# Side-chain requirements of a minibinder against a Motilimonas glutathione S-transferase N-terminal domain

A surface that mixes aromatic rings, a proline and small loop residues with positively charged arginines poses a double problem: a binder must cover the nonpolar groups while leaving the polar ones paired or in water. The target here, a glutathione S-transferase N-terminal domain-containing protein from Motilimonas, presents such a site to helices 2 and 3 of a 73-residue minibinder. All structures and binding outcomes below are computed predictions, not measurements.

Target sequence: MTYSSKDVALYHFTACPYCRKVRDSLNEQKLNIELRDVRKHTHYHQELISKGGKATVPCLRIKEADGYRWLYESNDIIKFLKQQVK

Starting binder sequence: SNNMSDAEVRRELRRQVRRVLREFGVDPDKVSRKQFEKIVDDAFFYYQLEGSIPAAVNLIRAIVAFILKEAQN

Folding the sequences together gives this model.
């Protein structure tokens, strides 16, 4: 049940303090994942609404065998990245 | 009402930025126009995501706290 860094993408925007907490944790972990800025690219914002079910950030999209899981809340995202992603 | 225009929301968020700055002991009139409007713009974007002025105000508090912490180090 280990995910690769290629299996996750973070939906965020730069000025968001909650998103910064996640990005800081990724830097400490030395983990490079895809960053999807919802302010710079409106289709990521639309994707959060239509596929994730909530428009809020931060959100981690996690690739699963049969689709995607959408994980919200910065503390939960940090915990997942530390425990489940290499 | 809950059907505020974008301009009405921005006006409210400007008021809230000023209030939050004062809560942190900062005179809002001493904050640069550029920095003040950046906080408003960031808060407005977050309002568009959340659909909630209280959520945007919480973001304002977090932004102001961060800026002041960095400025004092």
């Amino acid at each position: 049940m280990t995910y690769s860094s290629k299996d996750v993408a973070l939906y965020h925007f730069t000025a968001c303090p909650y998103c910064r907490k996640v990005r800081d944790s990724l830097n400490e972990q030395k983990l490079n994942i895809e960053l999807r800025d919802v302010r710079k690219h409106t289709h990521y914002h639309q994707e959060l609404i239509s596929k994730g079910g909530k428009a809020t950030v931060p959100c981690l999209r996690i690739k699963e065998a049969d689709g995607y899981r959408w994980l919200y809340e910065s503390n939960d995202i940090i915990k997942f990245l530390k425990q489940q992603v290499k | 009402s809950n059907n505020m225009s974008d301009a009405e929301v921005r006006r409210e968020l400007r008021r809230q930025v000023r209030r939050v700055l004062r809560e942190f002991g900062v005179d809002p009139d001493k904050v640069s126009r550029k920095q003040f409007e950046k906080i408003v713009d960031d808060a407005f974007f977050y309002y568009q995501l959340e659909g909630s002025i209280p959520a945007a105000v919480n973001l304002i508090r977090a932004i102001v706290a961060f800026i002041l912490k960095e400025a004092q180090n």

Each step mutates the best design so far, initially the starting binder, and is compared with it. Target residues are identified as such; all other residues and all mutations belong to the binder.

## Helix 2 and the adjoining face of helix 3

The first step, L49T, replaces a helix 2 leucine that rests against target Phe13 and His45. Predicted affinity decreases relative to the starting binder. The variant cannot be placed reliably on the target, so its contacts are unknown, but threonine is shorter and more polar and probably covers the two rings less well.

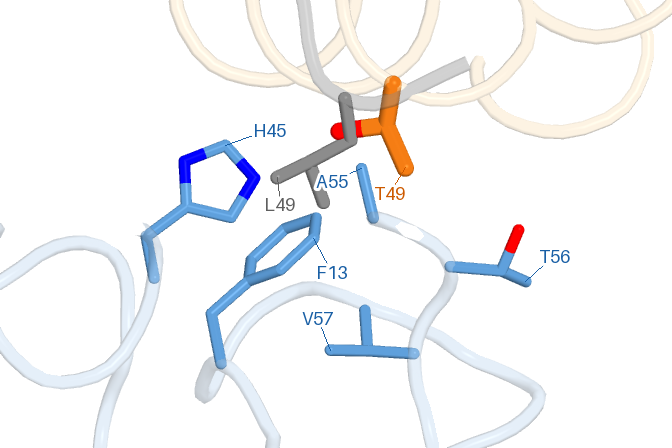
L49T beside target Phe13, His45 and Val57, with the old side chain in gray, the new one in orange and target residues in blue. In every panel, a dashed line is a polar contact in that particular model; a bond that most other predictions lack is treated as absent in the text.

F45E alters a helix 2 phenylalanine that lies against target Phe13, Val38 and Arg39. With this mutation, the binder is expected to bind far less avidly. No dependable binding geometry emerges. Although glutamate could in principle pair with the arginine, it removes a broad nonpolar surface and puts charge near two hydrophobic residues, a likely net cost.

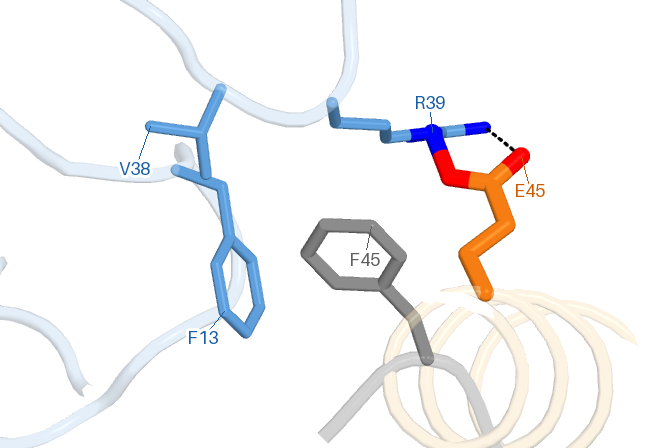
F45E with target Phe13, Val38 and Arg39.

On helix 3, L59T changes a leucine in contact with target Cys16 and Pro17. The variant's affinity is estimated to be far lower than that of the best design so far. Its position on the target is uncertain. Threonine plausibly offers the proline too little nonpolar surface, and its β-branched shape is also less suited to a helix.

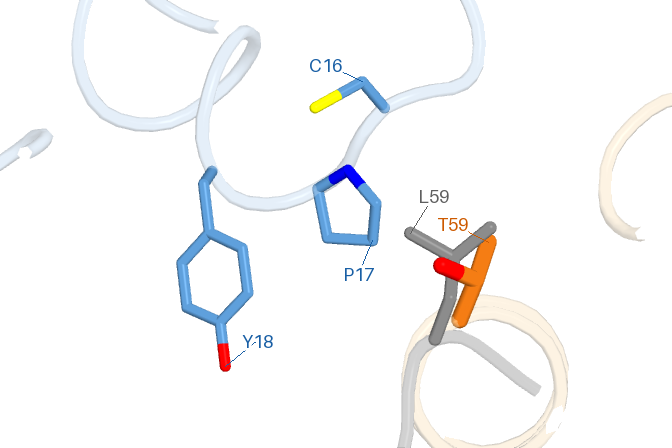
L59T with target Cys16, Pro17 and Tyr18.

D42W replaces the helix 2 aspartate that sits against target Ala15 and forms a salt bridge with target Arg39. In brief, the prediction is much worse. The complex is not modelled with confidence; tryptophan cannot preserve the charge pair and may also be too large for the space beside the target loop.

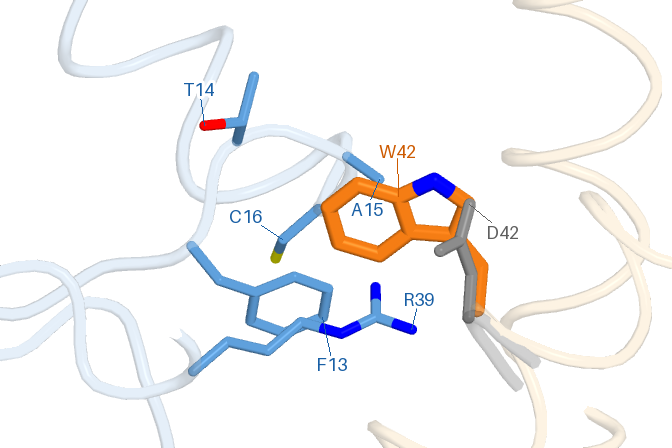
D42W, overlaid on the earlier design's pose, with target Phe13, Ala15 and Arg39.

K38F exchanges a helix 2 lysine that only grazes target Ala15. Computed affinity falls sharply, and the variant has no well-defined placement. So slight an original contact does not explain the loss, although trading a water-loving side chain for an aromatic ring could affect the binder itself.

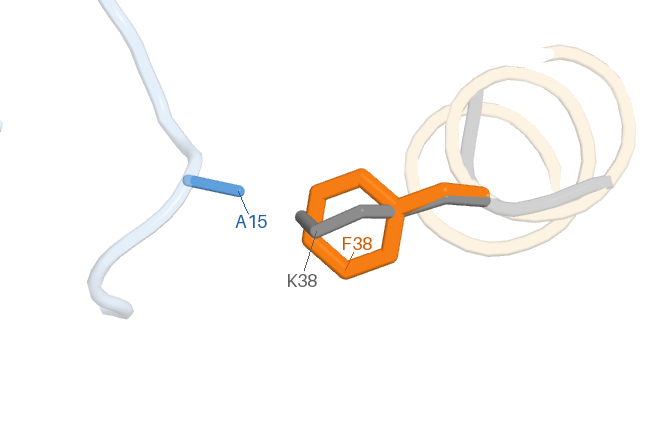
K38F, overlaid on the earlier design's pose, near target Ala15.

F45M+N58K changes both the ring that meets target Phe13, Val38 and Arg39 and a helix 3 asparagine that brushes target Tyr18. With this pair, the binder is predicted to bind much less avidly. The new contacts cannot be assigned. Flexible methionine may substitute poorly for a flat ring, and lysine adds positive charge near a site bearing arginines, but the two effects cannot be separated.

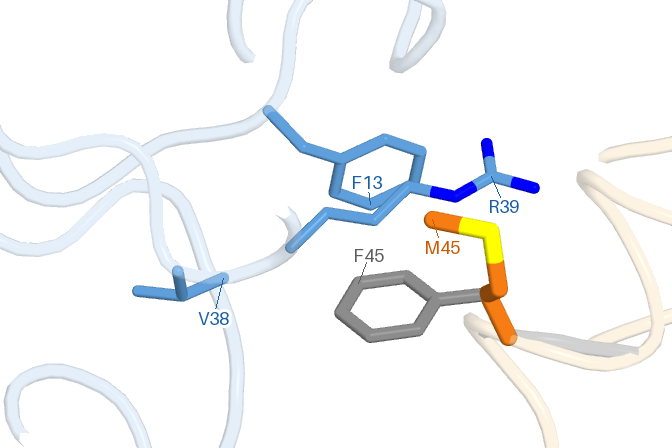
F45M, overlaid on the earlier design's pose, with target Phe13, Val38 and Arg39.

D42H+F45L alters two neighbors of target Arg39: the aspartate that pairs with it and the phenylalanine that lies alongside it. The variant's estimated affinity is lower than that of the best design so far, and its binding mode is unresolved. Histidine lacks the negative charge and leucine lacks the aromatic face; either or both could be responsible.

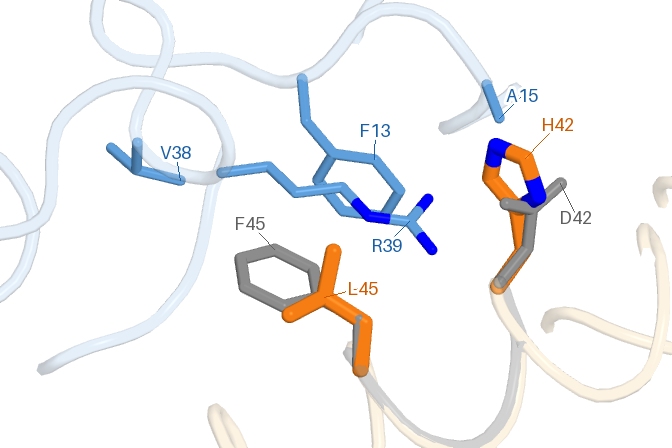
D42H+F45L, overlaid on the earlier design's pose, with target Phe13, Ala15, Val38 and Arg39.

L49W puts tryptophan in place of the leucine next to target Phe13 and His45. The computed verdict is far worse. No trustworthy arrangement is found, possibly because the indole crowds the surrounding target residues. Together with L49T, this suggests that the position suits a nonpolar side chain of moderate size.

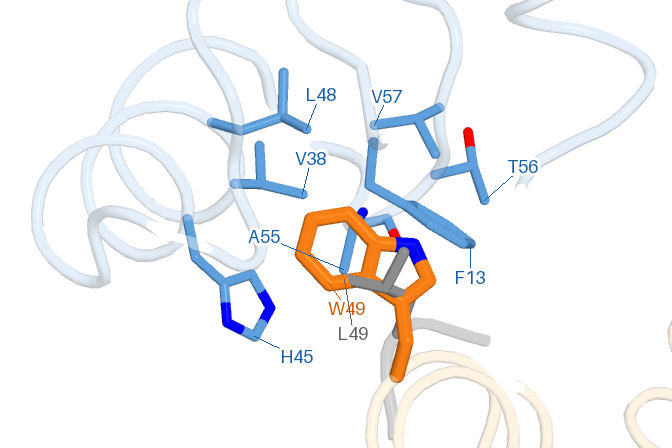
L49W among target Phe13, Val38, His45, Leu48 and Val57.

D42Y introduces tyrosine where aspartate meets target Ala15 and Arg39. Modelled affinity decreases, and the binder's orientation is left in doubt. All three replacements of Asp42 remove its charge and add a ring, so the lost salt bridge is a reasonable common explanation, though added bulk may contribute.

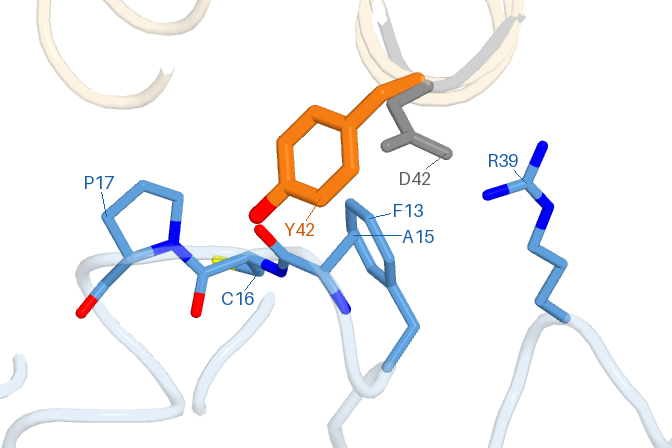
D42Y, overlaid on the earlier design's pose, with target Phe13, Ala15, Pro17 and Arg39.

## Helix 3 opposite target Pro17

A62L enlarges a helix 3 alanine that sits directly against target Pro17. The binder is expected to hold the target far less tightly, so the starting sequence remains the best design so far. Leucine's contacts cannot be established. Where a methyl group already reaches the target, a longer side chain probably pushes the surfaces apart.

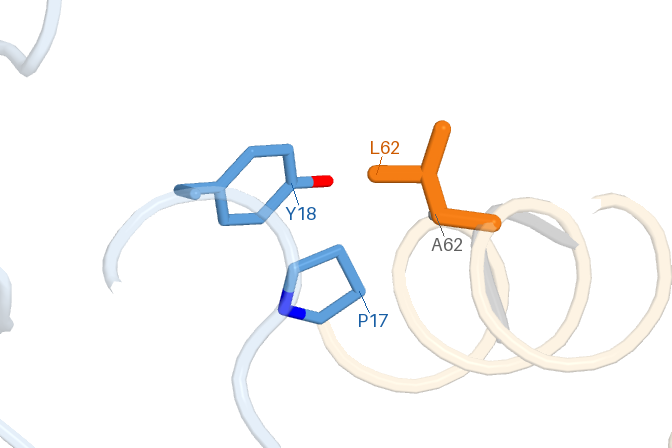
A62L, overlaid on the earlier design's pose, with target Pro17 and Tyr18.

I63L changes the next residue, an isoleucine with only glancing contact to target Ala15 and Pro17. The variant's affinity is estimated to be far higher than that of the starting binder, and the mutation is carried forward. Leu63 now rests against target Pro17. Because the two side chains are isomers, the gain likely reflects shape: leucine branches farther from the backbone, which may help it reach the proline and also favors a helix.

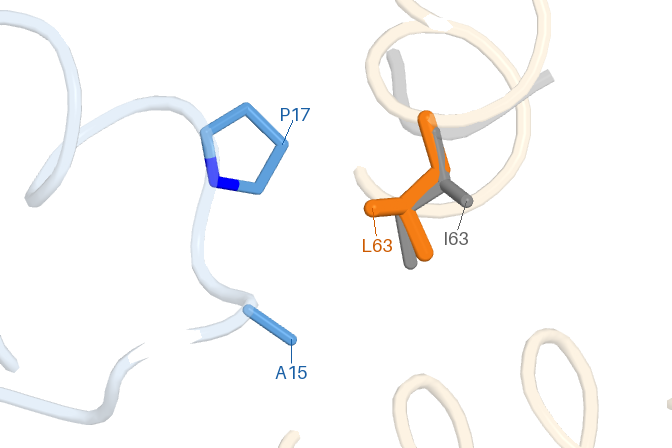
I63L with target Ala15 and Pro17.

## The target loops and the aromatic patch

In the I63L background, E50I replaces a helix 2 glutamate that lies against target Thr56 and hydrogen-bonds to it. Predicted affinity decreases relative to the best design so far. Isoleucine still contacts the threonine but makes no hydrogen bond. A bulky nonpolar group may shield this polar target residue from water while offering it no partner.

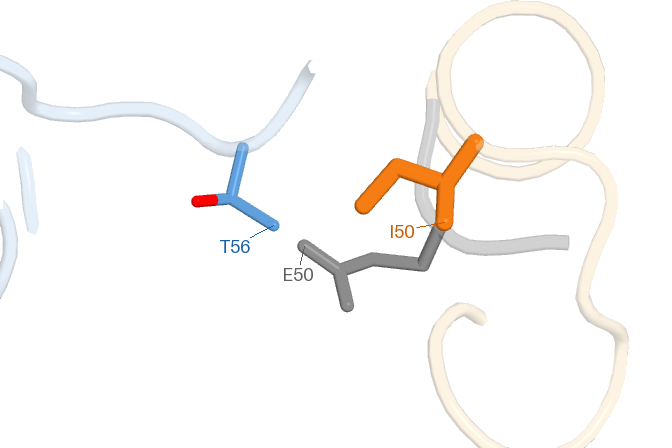
E50I beside target Thr56.

N58M substitutes methionine for the helix 3 asparagine at the edge of target Tyr18. With it, the binder is predicted to bind far less avidly, and no reliable complex results. The faint original contact does not account for so large an effect, though both variants tried here are consistent with a preference for a short, neutral, polar side chain.

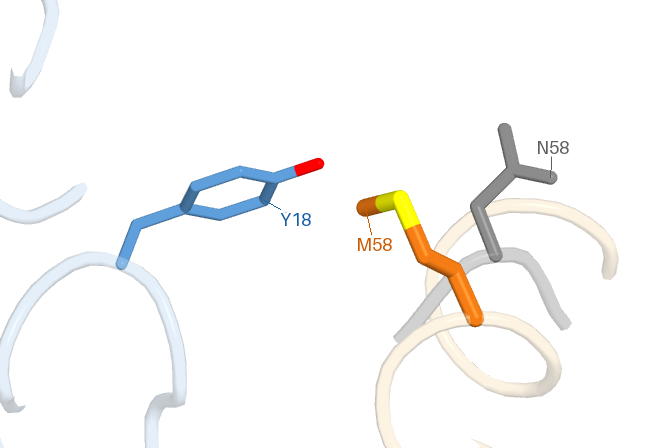
N58M beside target Tyr18.

Y46W swaps one aromatic residue for another on helix 2, where tyrosine leans on target Phe13. Estimated affinity is much lower than that of the best design so far. The variant's fit is too uncertain to interpret, but the wider indole may not be accommodated where a single ring sits.

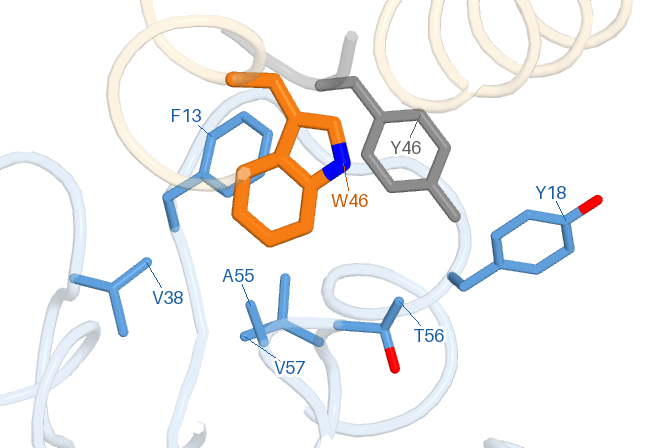
Y46W with target Phe13, Tyr18, Thr56 and Val57.

K38L+D41W changes two helix 2 residues: the lysine that skims target Ala15 and an aspartate linked to target Arg39 by a backbone hydrogen bond. In short, the prediction is far worse. The binder finds no clear position on the target. Two charged residues become hydrophobic, and one negative charge near the arginine disappears, but neither mutation can be singled out as the cause.

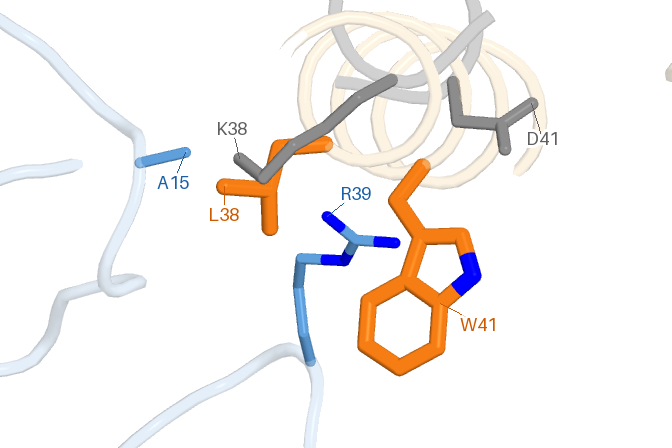
K38L+D41W with target Ala15 and Arg39.

## The periphery and the target segment from Cys16 to Arg20

E50S+F66Q alters the glutamate hydrogen-bonded to target Thr56 and a helix 3 phenylalanine that lies against target Arg20. With these mutations, the binder is expected to bind more avidly, and both join I63L in the best design so far.

Ser50 only lightly touches target Ala55 and Thr56, while Gln66 contacts both target Pro17 and Arg20. Glutamine may be a suitable polar neighbor for the arginine, and serine, unlike isoleucine, may leave the threonine accessible to water. Neither is tested alone, so the gain belongs to the pair. The Glu50 hydrogen bond is evidently dispensable in this combination.

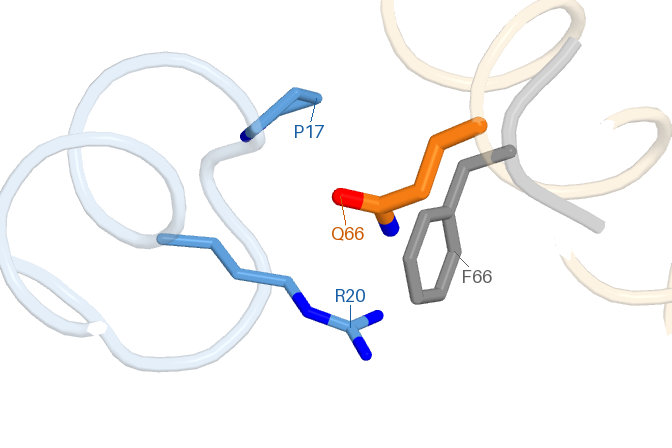
F66Q with target Pro17 and Arg20.

D29K reverses the charge of a binder loop residue that has no persistent contact with the target. The variant's estimated affinity is close to that of the best design so far, and the mutation is not retained. Lysine likewise makes no lasting contact, which probably explains why the charge matters little.

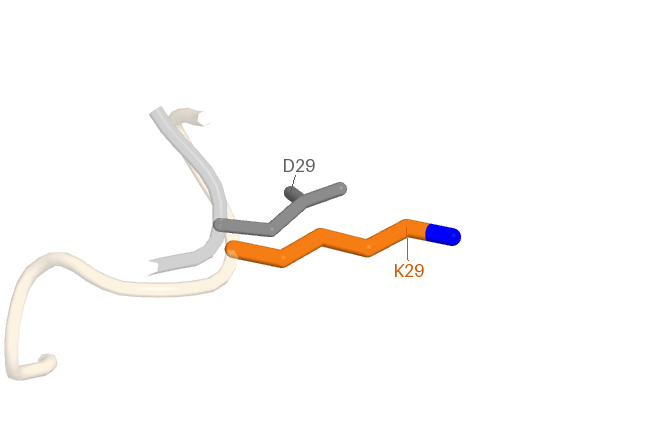
D29K, with no target residue near enough to be drawn.

Q66P replaces the glutamine that now meets target Pro17 and Arg20. In a word, the predicted result is worse, and Gln66 stays. Pro66 maintains contact with neither target residue. Its short ring lacks glutamine's reach, and without a backbone amide hydrogen it may also distort helix 3.

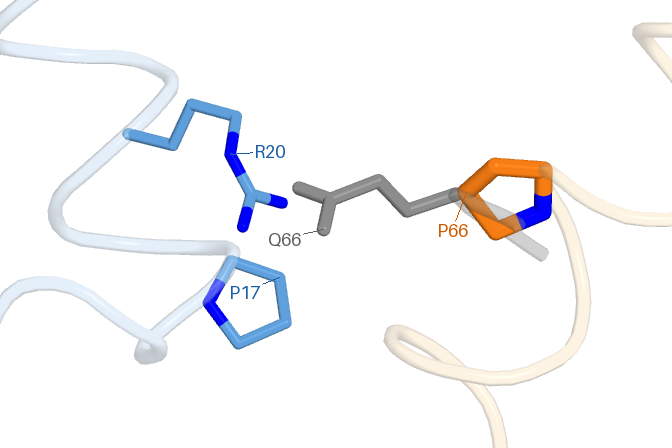
Q66P with target Pro17 and Arg20.

L59F changes the helix 3 leucine that, in the current background, touches target Pro17 and Tyr18. Computed affinity increases relative to the best design so far, and the mutation is kept. Phe59 lies against target Phe13, Cys16 and Pro17 and has a backbone hydrogen bond with target Tyr18.

Helix 2 contacts shift as well: Tyr46 gains target Tyr18, while Leu49 gains target Phe13 and loses target Ala55 and Thr56. The larger ring probably covers the nonpolar patch more completely, a reading consistent with the loss predicted for the small, polar threonine at this position.

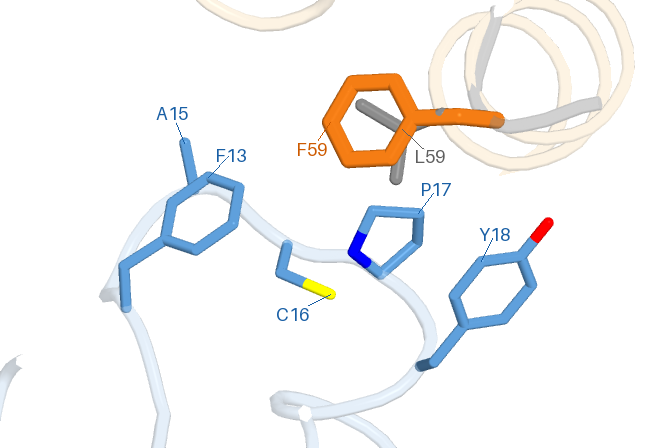
L59F with target Phe13, Cys16, Pro17 and Tyr18.

## The interface as a whole

The best design overall carries E50S+L59F+I63L+F66Q. It is predicted to bind far better than the starting binder, and its interface is modelled with confidence.

Final binder sequence: SNNMSDAEVRRELRRQVRRVLREFGVDPDKVSRKQFEKIVDDAFFYYQLSGSIPAAVNFIRALVAQILKEAQN

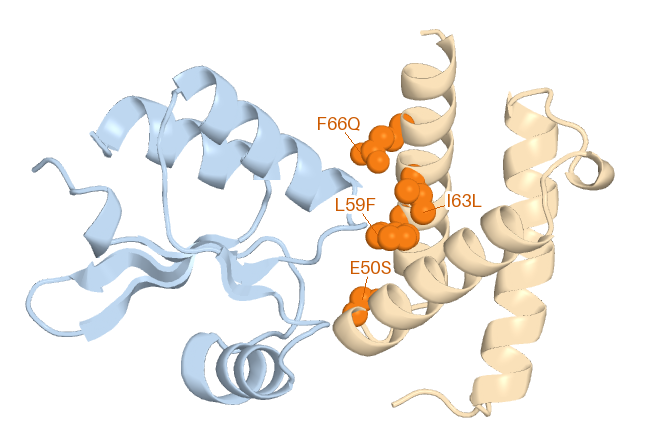
The final complex, with the target in pale blue, the binder in pale orange and side chains that differ from the start as orange spheres.

The predictions favor a closely fitted nonpolar center. On helix 2, Phe45, Tyr46 and Leu49 gather around target Phe13, with single aromatic rings preferred at positions 45 and 46 and a medium aliphatic chain at 49. On helix 3, target Pro17 is best covered by an aromatic ring at 59, a small alanine at 62 and leucine rather than isoleucine at 63.

Around this center, they favor polar and acidic residues. Asp42 forms a salt bridge with target Arg39, supported by a backbone hydrogen bond involving Asp41. In the final model, Asn58 has a backbone hydrogen bond with target Tyr18, and Glu70, which is never mutated, pairs with target Arg20. Ser50 and Gln66 are favored as a combination.

The changes to avoid, according to these predictions, are polar replacements at 45, 49 or 59, tryptophan at 46 or 49, and added bulk at 58 or 62. Rings in place of Asp42, hydrophobic replacements around Lys38 and Asp41, isoleucine at 50 and proline at 66 are also disfavored. Among the positions tested, a larger hydrophobic side chain is predicted to help only at 59, where it spans target Phe13, Cys16 and Pro17.